# Replacements in a minibinder against SFRICE_012726

The starting design is an 84-residue minibinder, modelled with its second helix lying against a helix and a neighbouring loop of SFRICE_012726, a protein from Ditrysia. All structures and binding changes described here are computed predictions, not experimental observations.

Target sequence: MTEPELVEDFFGVYLLYCTNPKYKGRTYVGYTRDPNRRIMQHNKGIWAGGAHRTNNKGPWKMVVIVHGFPNNISALRFEWAWQNPTNSIRLQHLNLKKIPRKESEFKFKLRILSEMLRVGPWCRLPLIIRWLEPEYREEFPKQNIVSNYSFERHY

Starting binder: MKLFIKLDEESIKALAKIFKKKSKEDISFNELAKEIFFKILDLSDESASVEEIEKAFIKIMKLVYGDDLDVEKIKKKFKKFFDI

The predicted pose of the binder on its target:
Amino acid sequence: MTEPELVEDFFGVYLLYCTNPKYKGRTYVGYTRDPNRRIMQHNKGIWAGGAHRTNNKGPWKMVVIVHGFPNNISALRFEWAWQNPTNSIRLQHLNLKKIPRKESEFKFKLRILSEMLRVGPWCRLPLIIRWLEPEYREEFPKQNIVSNYSFERHY
Amino acid sequence: MKLFIKLDEESIKALAKIFKKKSKEDISFNELAKEIFFKILDLSDESASVEEIEKAFIKIMKLVYGDDLDVEKIKKKFKKFFDI
């Protein structure tokens, strides 16, 4: 028996939602190996290691995180594609553009996520979709009941 | 059908031309380095190793900013993208 593995490889790609009334509904897609540390950094600001786009606009909520990627390369590709759906070689064929006046930035980000989970290579990965703020799940694109169950486990 | 690029000399030179042009715009060194890294990641297929990606990143950075760029500084920035 080899020595037990002590390292758990967590690679997570997350979506933030801004709850500050002045900036309500702004979003941020990021990558982390430690989501608890990362949300604290975003809400404390750039001095604590946060991001420029989230700085001084908090509070932010981490509403959903996708994990189960085999390595950091896989997760980073997912993060970038989620941030850049029109430029991603894996997504550009879908022509994912925000629907003016009918679709919020947040709803659009969730629609992008929904489509990414159906596209290779990600549709073949055992990704786990973890909703950290359940009330925000209501804006995720609805599918038949079977699709929703697959989404929670197999996406 | 999607056509991923090889991280070979010809593809590296083509990408470097694009980013050298962009380096003359109002974009910081750190932001352009990030764009280069993620473009390599996006265009390469899933079989590309970390070492192949790093080599491509270093080559493009040198072609964009000049051969006198400190290689160890570039490697350190590359590792930050991976949170290593």

From binder helix 2, Phe37, Phe38 and Leu41 cover a largely nonpolar patch that includes target Ile73, Leu76 and Trp80. Binder Asp42 meets the target loop at Ser88, Ile89 and Arg90, while the binder loop from Ser44 to Glu46 engages target Arg77 and Arg90. Each mutant is compared with the parent sequence, the best design so far, and its replacements are kept only where stated.

1. What comes of isoleucine in place of both Phe38 and Leu43 in helix 2? The modelled interaction gets weaker. Position 38 keeps target Trp80 but loses Leu76, and position 43 lets go of target Ile89. Isoleucine, which branches near the backbone, may lack the reach or shape for these sites.

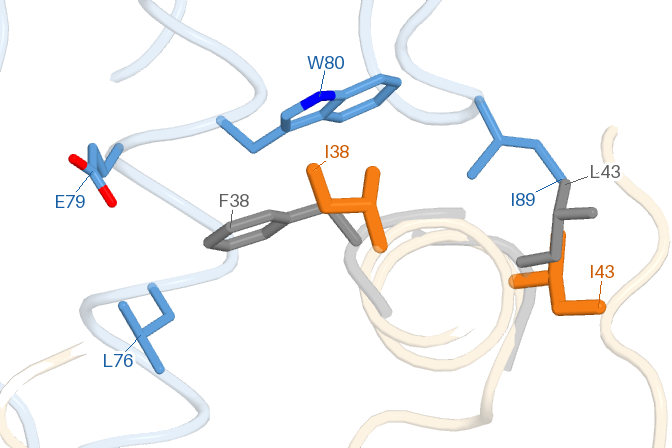
Isoleucine in place of Phe38 and Leu43, with old side chains gray, new ones orange, and target Leu76, Glu79, Trp80 and Ile89 blue. Dashes in these pictures mark polar contacts in a single prediction; some don't hold up in repeat predictions, and the text doesn't count them.

2. How does helix 2 fare with isoleucine in place of Leu41 and glutamine in place of Asp42? This mutant underperforms badly in silico. The binder adopts a different pose, with Ile41 at target Asn72 and Ile73 and Gln42 only grazing Asn72. Neutral glutamine cannot reproduce the aspartate's salt bridge to target Arg90, which may contribute to the shift.

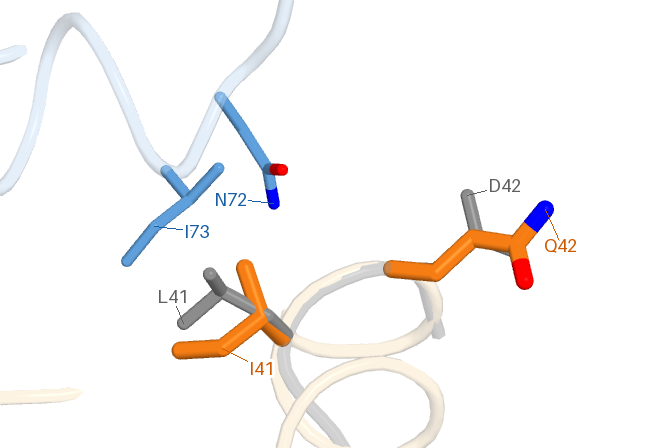
Isoleucine in place of Leu41 and glutamine in place of Asp42 near target Asn72 and Ile73, with the old binder laid onto the new pose.

3. What about valine in place of Phe4, glutamate in place of Lys39 and methionine in place of Phe82? Together they are expected to hurt. Val4 keeps target Ile89 but loses Arg90, and Met82 in helix 4 stops packing against target Asn72, though its backbone hydrogen bond survives. Binder Phe37 and Phe38 also leave target Leu76. Position 39 has no steady contact either way, so thinner packing seems the likelier cause.

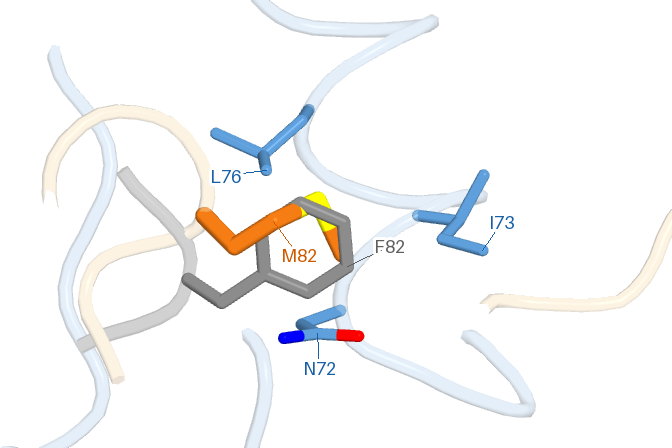
Methionine in place of Phe82, beside target Asn72, Ile73 and Leu76.

4. What follows from leucine in place of Phe4, tyrosine in place of Phe38 and glutamine in place of Val50? The set is predicted to be beneficial, and all three enter the parent sequence. Tyr38 still rests on target Leu76 and Trp80, Gln50 in helix 3 still meets target Ile73, and Leu4 keeps target Ile89 while losing Arg90. Tyrosine preserves the ring and adds a hydroxyl, but these contacts do not explain the gain.

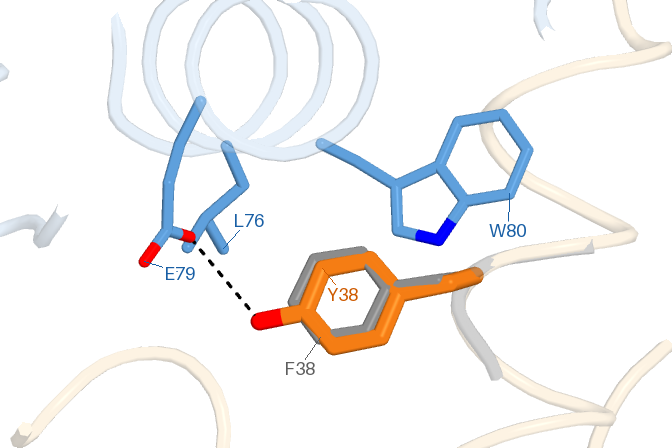
Tyrosine in place of Phe38, beside target Leu76, Glu79 and Trp80.

5. What happens with serine in place of Leu41 and glycine in place of Ser44? The modelled interaction gets much weaker, and no reliable pose emerges. In the parent sequence, Leu41 covers target Ile73 and Leu76, and Ser44 hydrogen-bonds to target Arg77. Removing both a nonpolar anchor and a bonding hydroxyl plausibly undermines the centre of the interface.

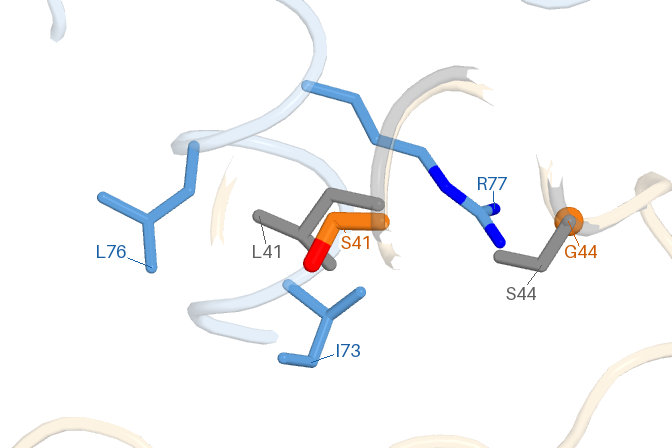
Serine in place of Leu41 and glycine in place of Ser44, with target Ile73, Leu76 and Arg77.

6. How do phenylalanine in place of Leu41 and asparagine in place of Gln50 perform? They are predicted to be strongly deleterious. Both positions keep their partners, but binder Phe37 loses target Leu76, and binder Phe82 loses target Asn72 and Ile73. The larger ring may crowd its neighbours off the patch they share.

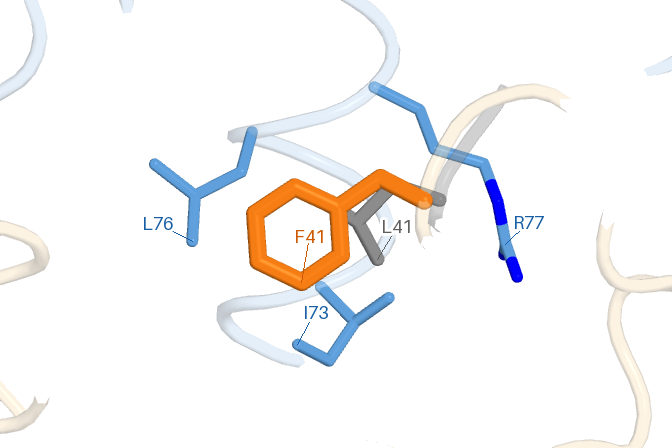
Phenylalanine in place of Leu41, with target Ile73, Leu76 and Arg77.

7. What is the effect of isoleucine in place of Leu41 and tyrosine in place of Glu46? The mutant underperforms in silico. Binder positions 41 and 50 both lose target Ile73. Tyr46 stays on target Pro121 and reaches Arg77, but offers Arg90 a hydrogen bond instead of a salt bridge. Either the altered packing or the missing charge could be responsible.

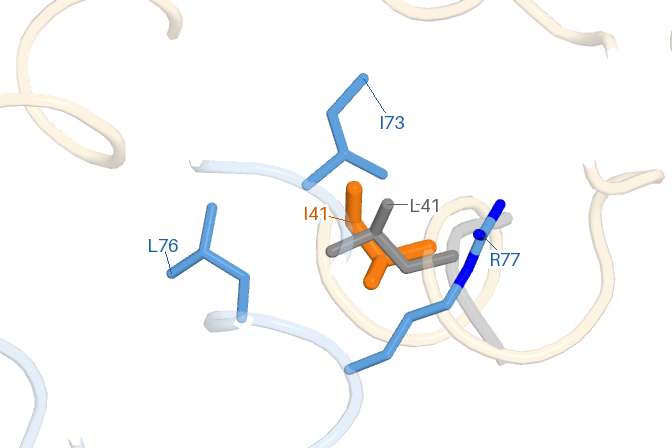
Isoleucine in place of Leu41, with target Ile73, Leu76 and Arg77.

8. What about arginine in place of Phe37, valine in place of Leu41 and tyrosine in place of Gln50? This combination is expected to hurt greatly. Arg37 gives up target Leu76, the shorter Val41 loses target Ile73 and Leu76, and Tyr50 only brushes Ile73. Uncovering this nonpolar surface is the probable cost.

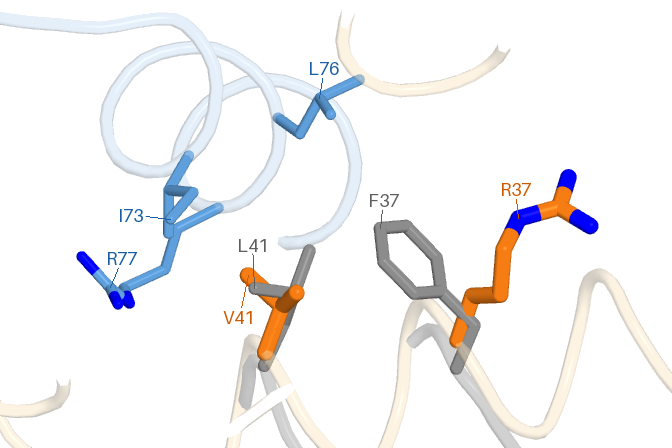
Valine in place of Leu41 and arginine in place of Phe37, with target Ile73, Leu76 and Arg77.

9. What do phenylalanine in place of Leu3 and tryptophan in place of Phe82 do? They make the modelled interaction far weaker. Position 3 remains at the fringe of target Ile89. Trp82 loses target Leu76, while binder Leu41 and Gln50 come off target Ile73, suggesting that the double ring fits poorly here.

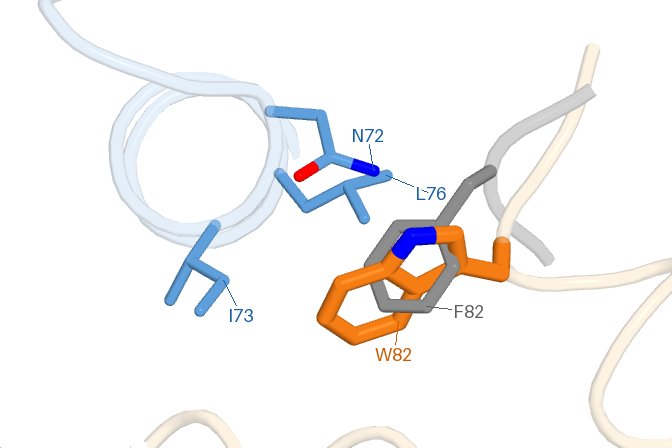
Tryptophan in place of Phe82, beside target Asn72, Ile73 and Leu76.

10. How does the binder respond to serine in place of Asp42 and phenylalanine in place of Ile84? The pair is predicted to be severely deleterious, and the binder cannot be placed with confidence. The terminal Ile84 only skims target Arg33 in the parent sequence, whereas Asp42 bonds to the backbone of target Ile89 and pairs with Arg90. Short, uncharged serine is therefore the stronger suspect.

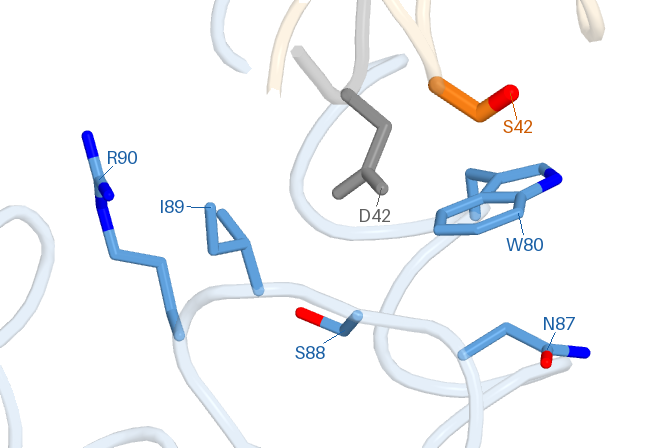
Serine in place of Asp42, with target Trp80 and Asn87 through Arg90.

11. What comes of asparagine in place of Lys2 and methionine in place of Glu35? This mutant outperforms in silico and becomes the parent sequence. Loop position 2 trades packing on target Ile89 for a hydrogen bond to Gln92, a natural pairing of amides. At the binder's other end, Ile84 gains packing on target Tyr31 and Arg38 and a backbone-to-backbone hydrogen bond with Arg33. Position 35 in helix 2 has no steady contact before or after, though an indirect contribution remains possible.

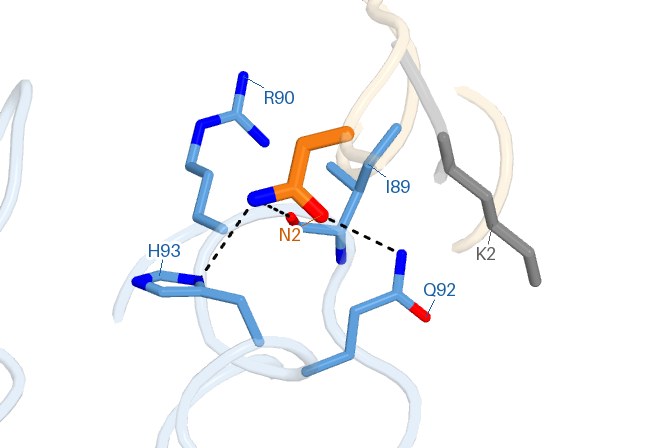
Asparagine in place of Lys2 near target Ile89, Arg90, Gln92 and His93, with the old binder laid onto the new pose.

12. What happens with histidine in place of Asn2 and leucine in place of Phe82? The pair is predicted to be neutral, so the parent sequence stands. His2 exchanges target Gln92 for Ile89, and Leu82 leaves target Ile73 and Leu76 but adds a backbone hydrogen bond to Asn72. Binder Ile84 loses its contacts as binder Asp83 reaches target Tyr31. Gains may roughly offset losses.

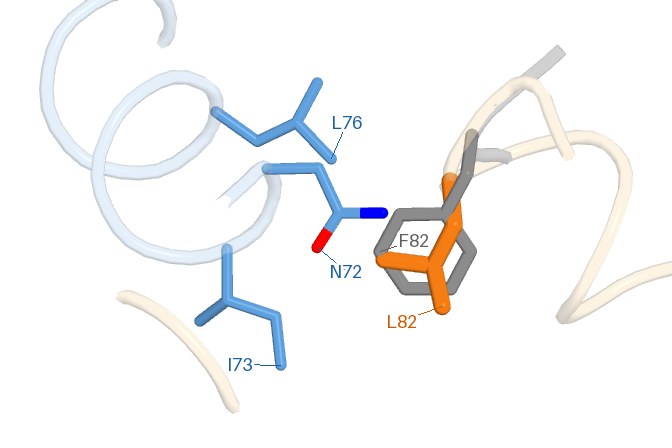
Leucine in place of Phe82, beside target Asn72, Ile73 and Leu76.

13. How do valine in place of Ser44, leucine in place of Asp45 and tyrosine in place of Phe81 fare? They are expected to hurt substantially. Val44 has no hydroxyl to bond with target Arg77, Leu45 removes a negative charge near both target arginines, and Tyr81 loses a faint contact with target Leu76. Although binder Glu46 gains a salt bridge to Arg77, a greasier loop probably suits this basic site poorly.

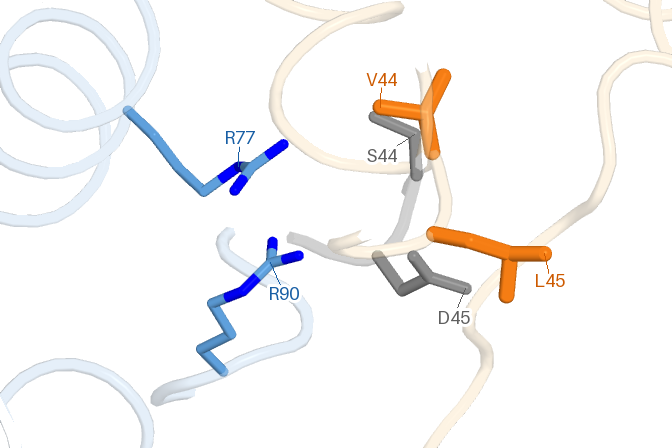
Valine in place of Ser44 and leucine in place of Asp45, with target Arg77 and Arg90.

14. What follows from lysine in place of Asn2 and methionine in place of Gln50? The modelled interaction weakens. Lys2 returns to target Ile89 and drops the bond to Gln92, while binder Ile84 loses its backbone bond to target Arg33. Met50 still touches target Ile73. Mutant 12 sheds the same bonds at no net cost, so they may not be the whole explanation.

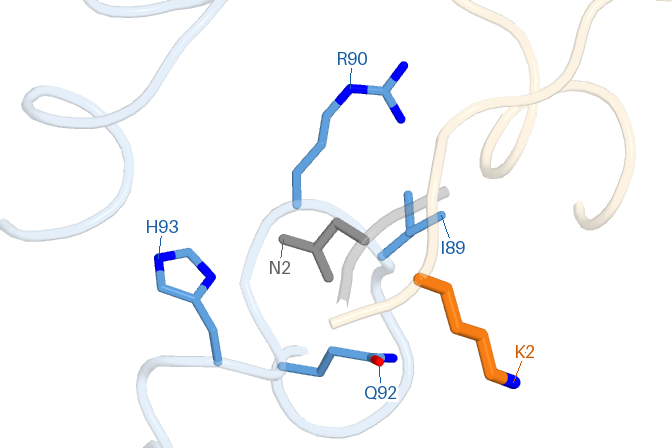
Lysine in place of Asn2, with target Ile89, Arg90, Gln92 and His93.

15. What about lysine in place of Leu3 and valine in place of Leu43? In silico the mutant roughly matches the parent sequence, which is retained. Position 3 still only grazes target Ile89, and the smaller Val43 nearly loses contact with it. That piece of packing appears to matter little.

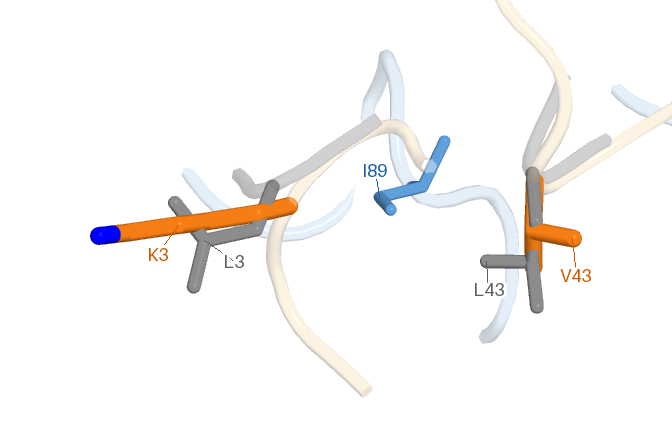
Valine in place of Leu43 and lysine in place of Leu3, near target Ile89.

16. What is the effect of tryptophan in place of Leu3 and threonine in place of Asp42? The mutant underperforms by a wide margin in silico. Trp3 finds no steady partner. Thr42 keeps only target Trp80, losing the hydrogen bonds and salt bridge to the target loop, and binder Leu43, Ser44 and Glu46 each shed a contact. The aspartate's carboxylate seems to hold this whole region in position.

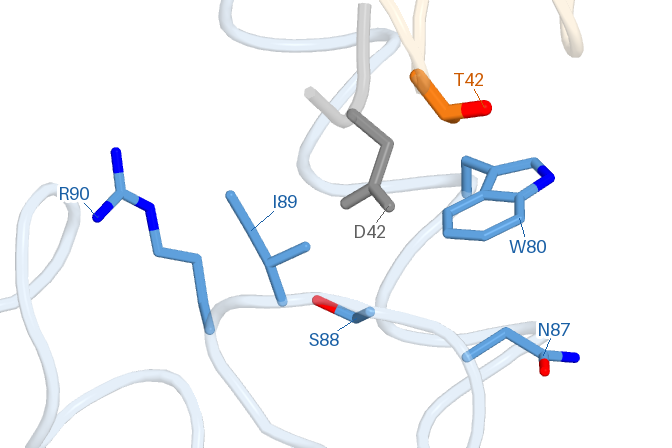
Threonine in place of Asp42, with target Trp80 and Asn87 through Arg90.

17. What do alanine in place of Lys39 and leucine in place of Ile84 do? They are predicted to be highly deleterious, leaving no dependable pose. In the parent sequence, Lys39 merely skims target Trp80 and Asn87, while Ile84 engages target Tyr31, Arg33 and Arg38. Isoleucine's shape may matter, but the contacts do not readily explain so large a loss.

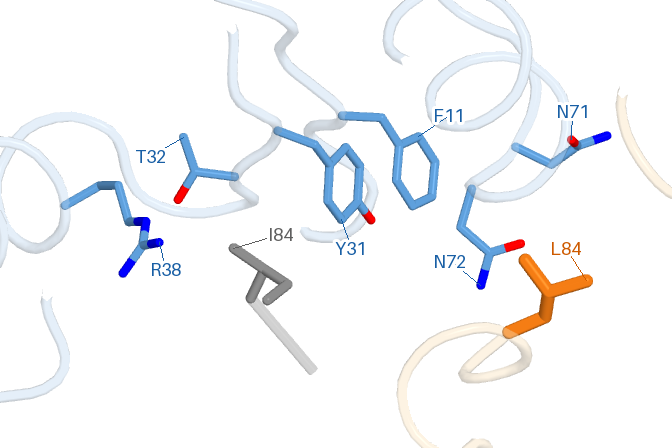
Leucine in place of Ile84 near target Tyr31, Thr32, Arg38 and Asn72, with the mutant laid onto the earlier design's pose.

The best design overall is mutant 11, which far outperforms the start in silico and has a confidently predicted interface. It carries Asn2, Leu4, Met35, Tyr38 and Gln50, and in its model Tyr38 also hydrogen-bonds to target Glu79.

Final binder: MNLLIKLDEESIKALAKIFKKKSKEDISFNELAKMIFYKILDLSDESASQEEIEKAFIKIMKLVYGDDLDVEKIKKKFKKFFDI

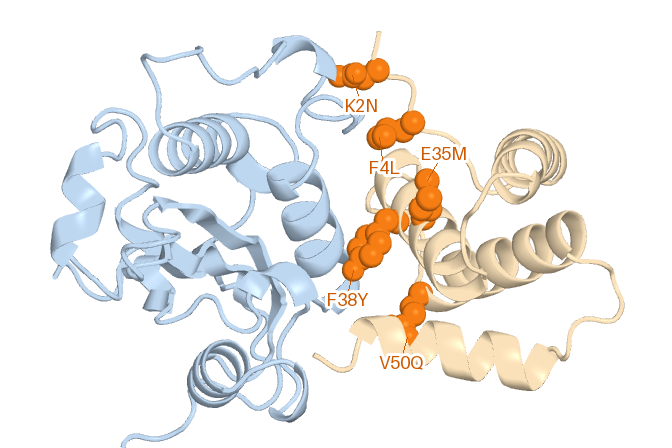
The whole final complex, with the target pale blue, the binder pale orange and the side chains that differ from the start as orange spheres.

For this target, the predictions favor a binder centred on Leu41 and Asp42: leucine to cover target Ile73 and Leu76, and a short carboxylate to bond with the backbone of target Ile89 and pair with Arg90. Every mutant altering either position underperforms, although each carries other replacements too, so individual roles are inferred.

Around that centre, they favor aromatic rings at binder positions 37 and 38, and a polar, acidic loop, with Ser44 and Glu46 facing target Arg77 and Arg90. At the edges, the favored design places Asn2 at target Gln92, Gln50 and Phe82 on target Ile73, and Ile84 against target Tyr31 and Arg38. Leucine at 82 and valine at 43 appear tolerated in the combinations tried. The predictions disfavor smaller, bulkier or beta-branched residues at 41, uncharged ones at 42, tryptophan at 82, and nonpolar replacements at 44 and 45.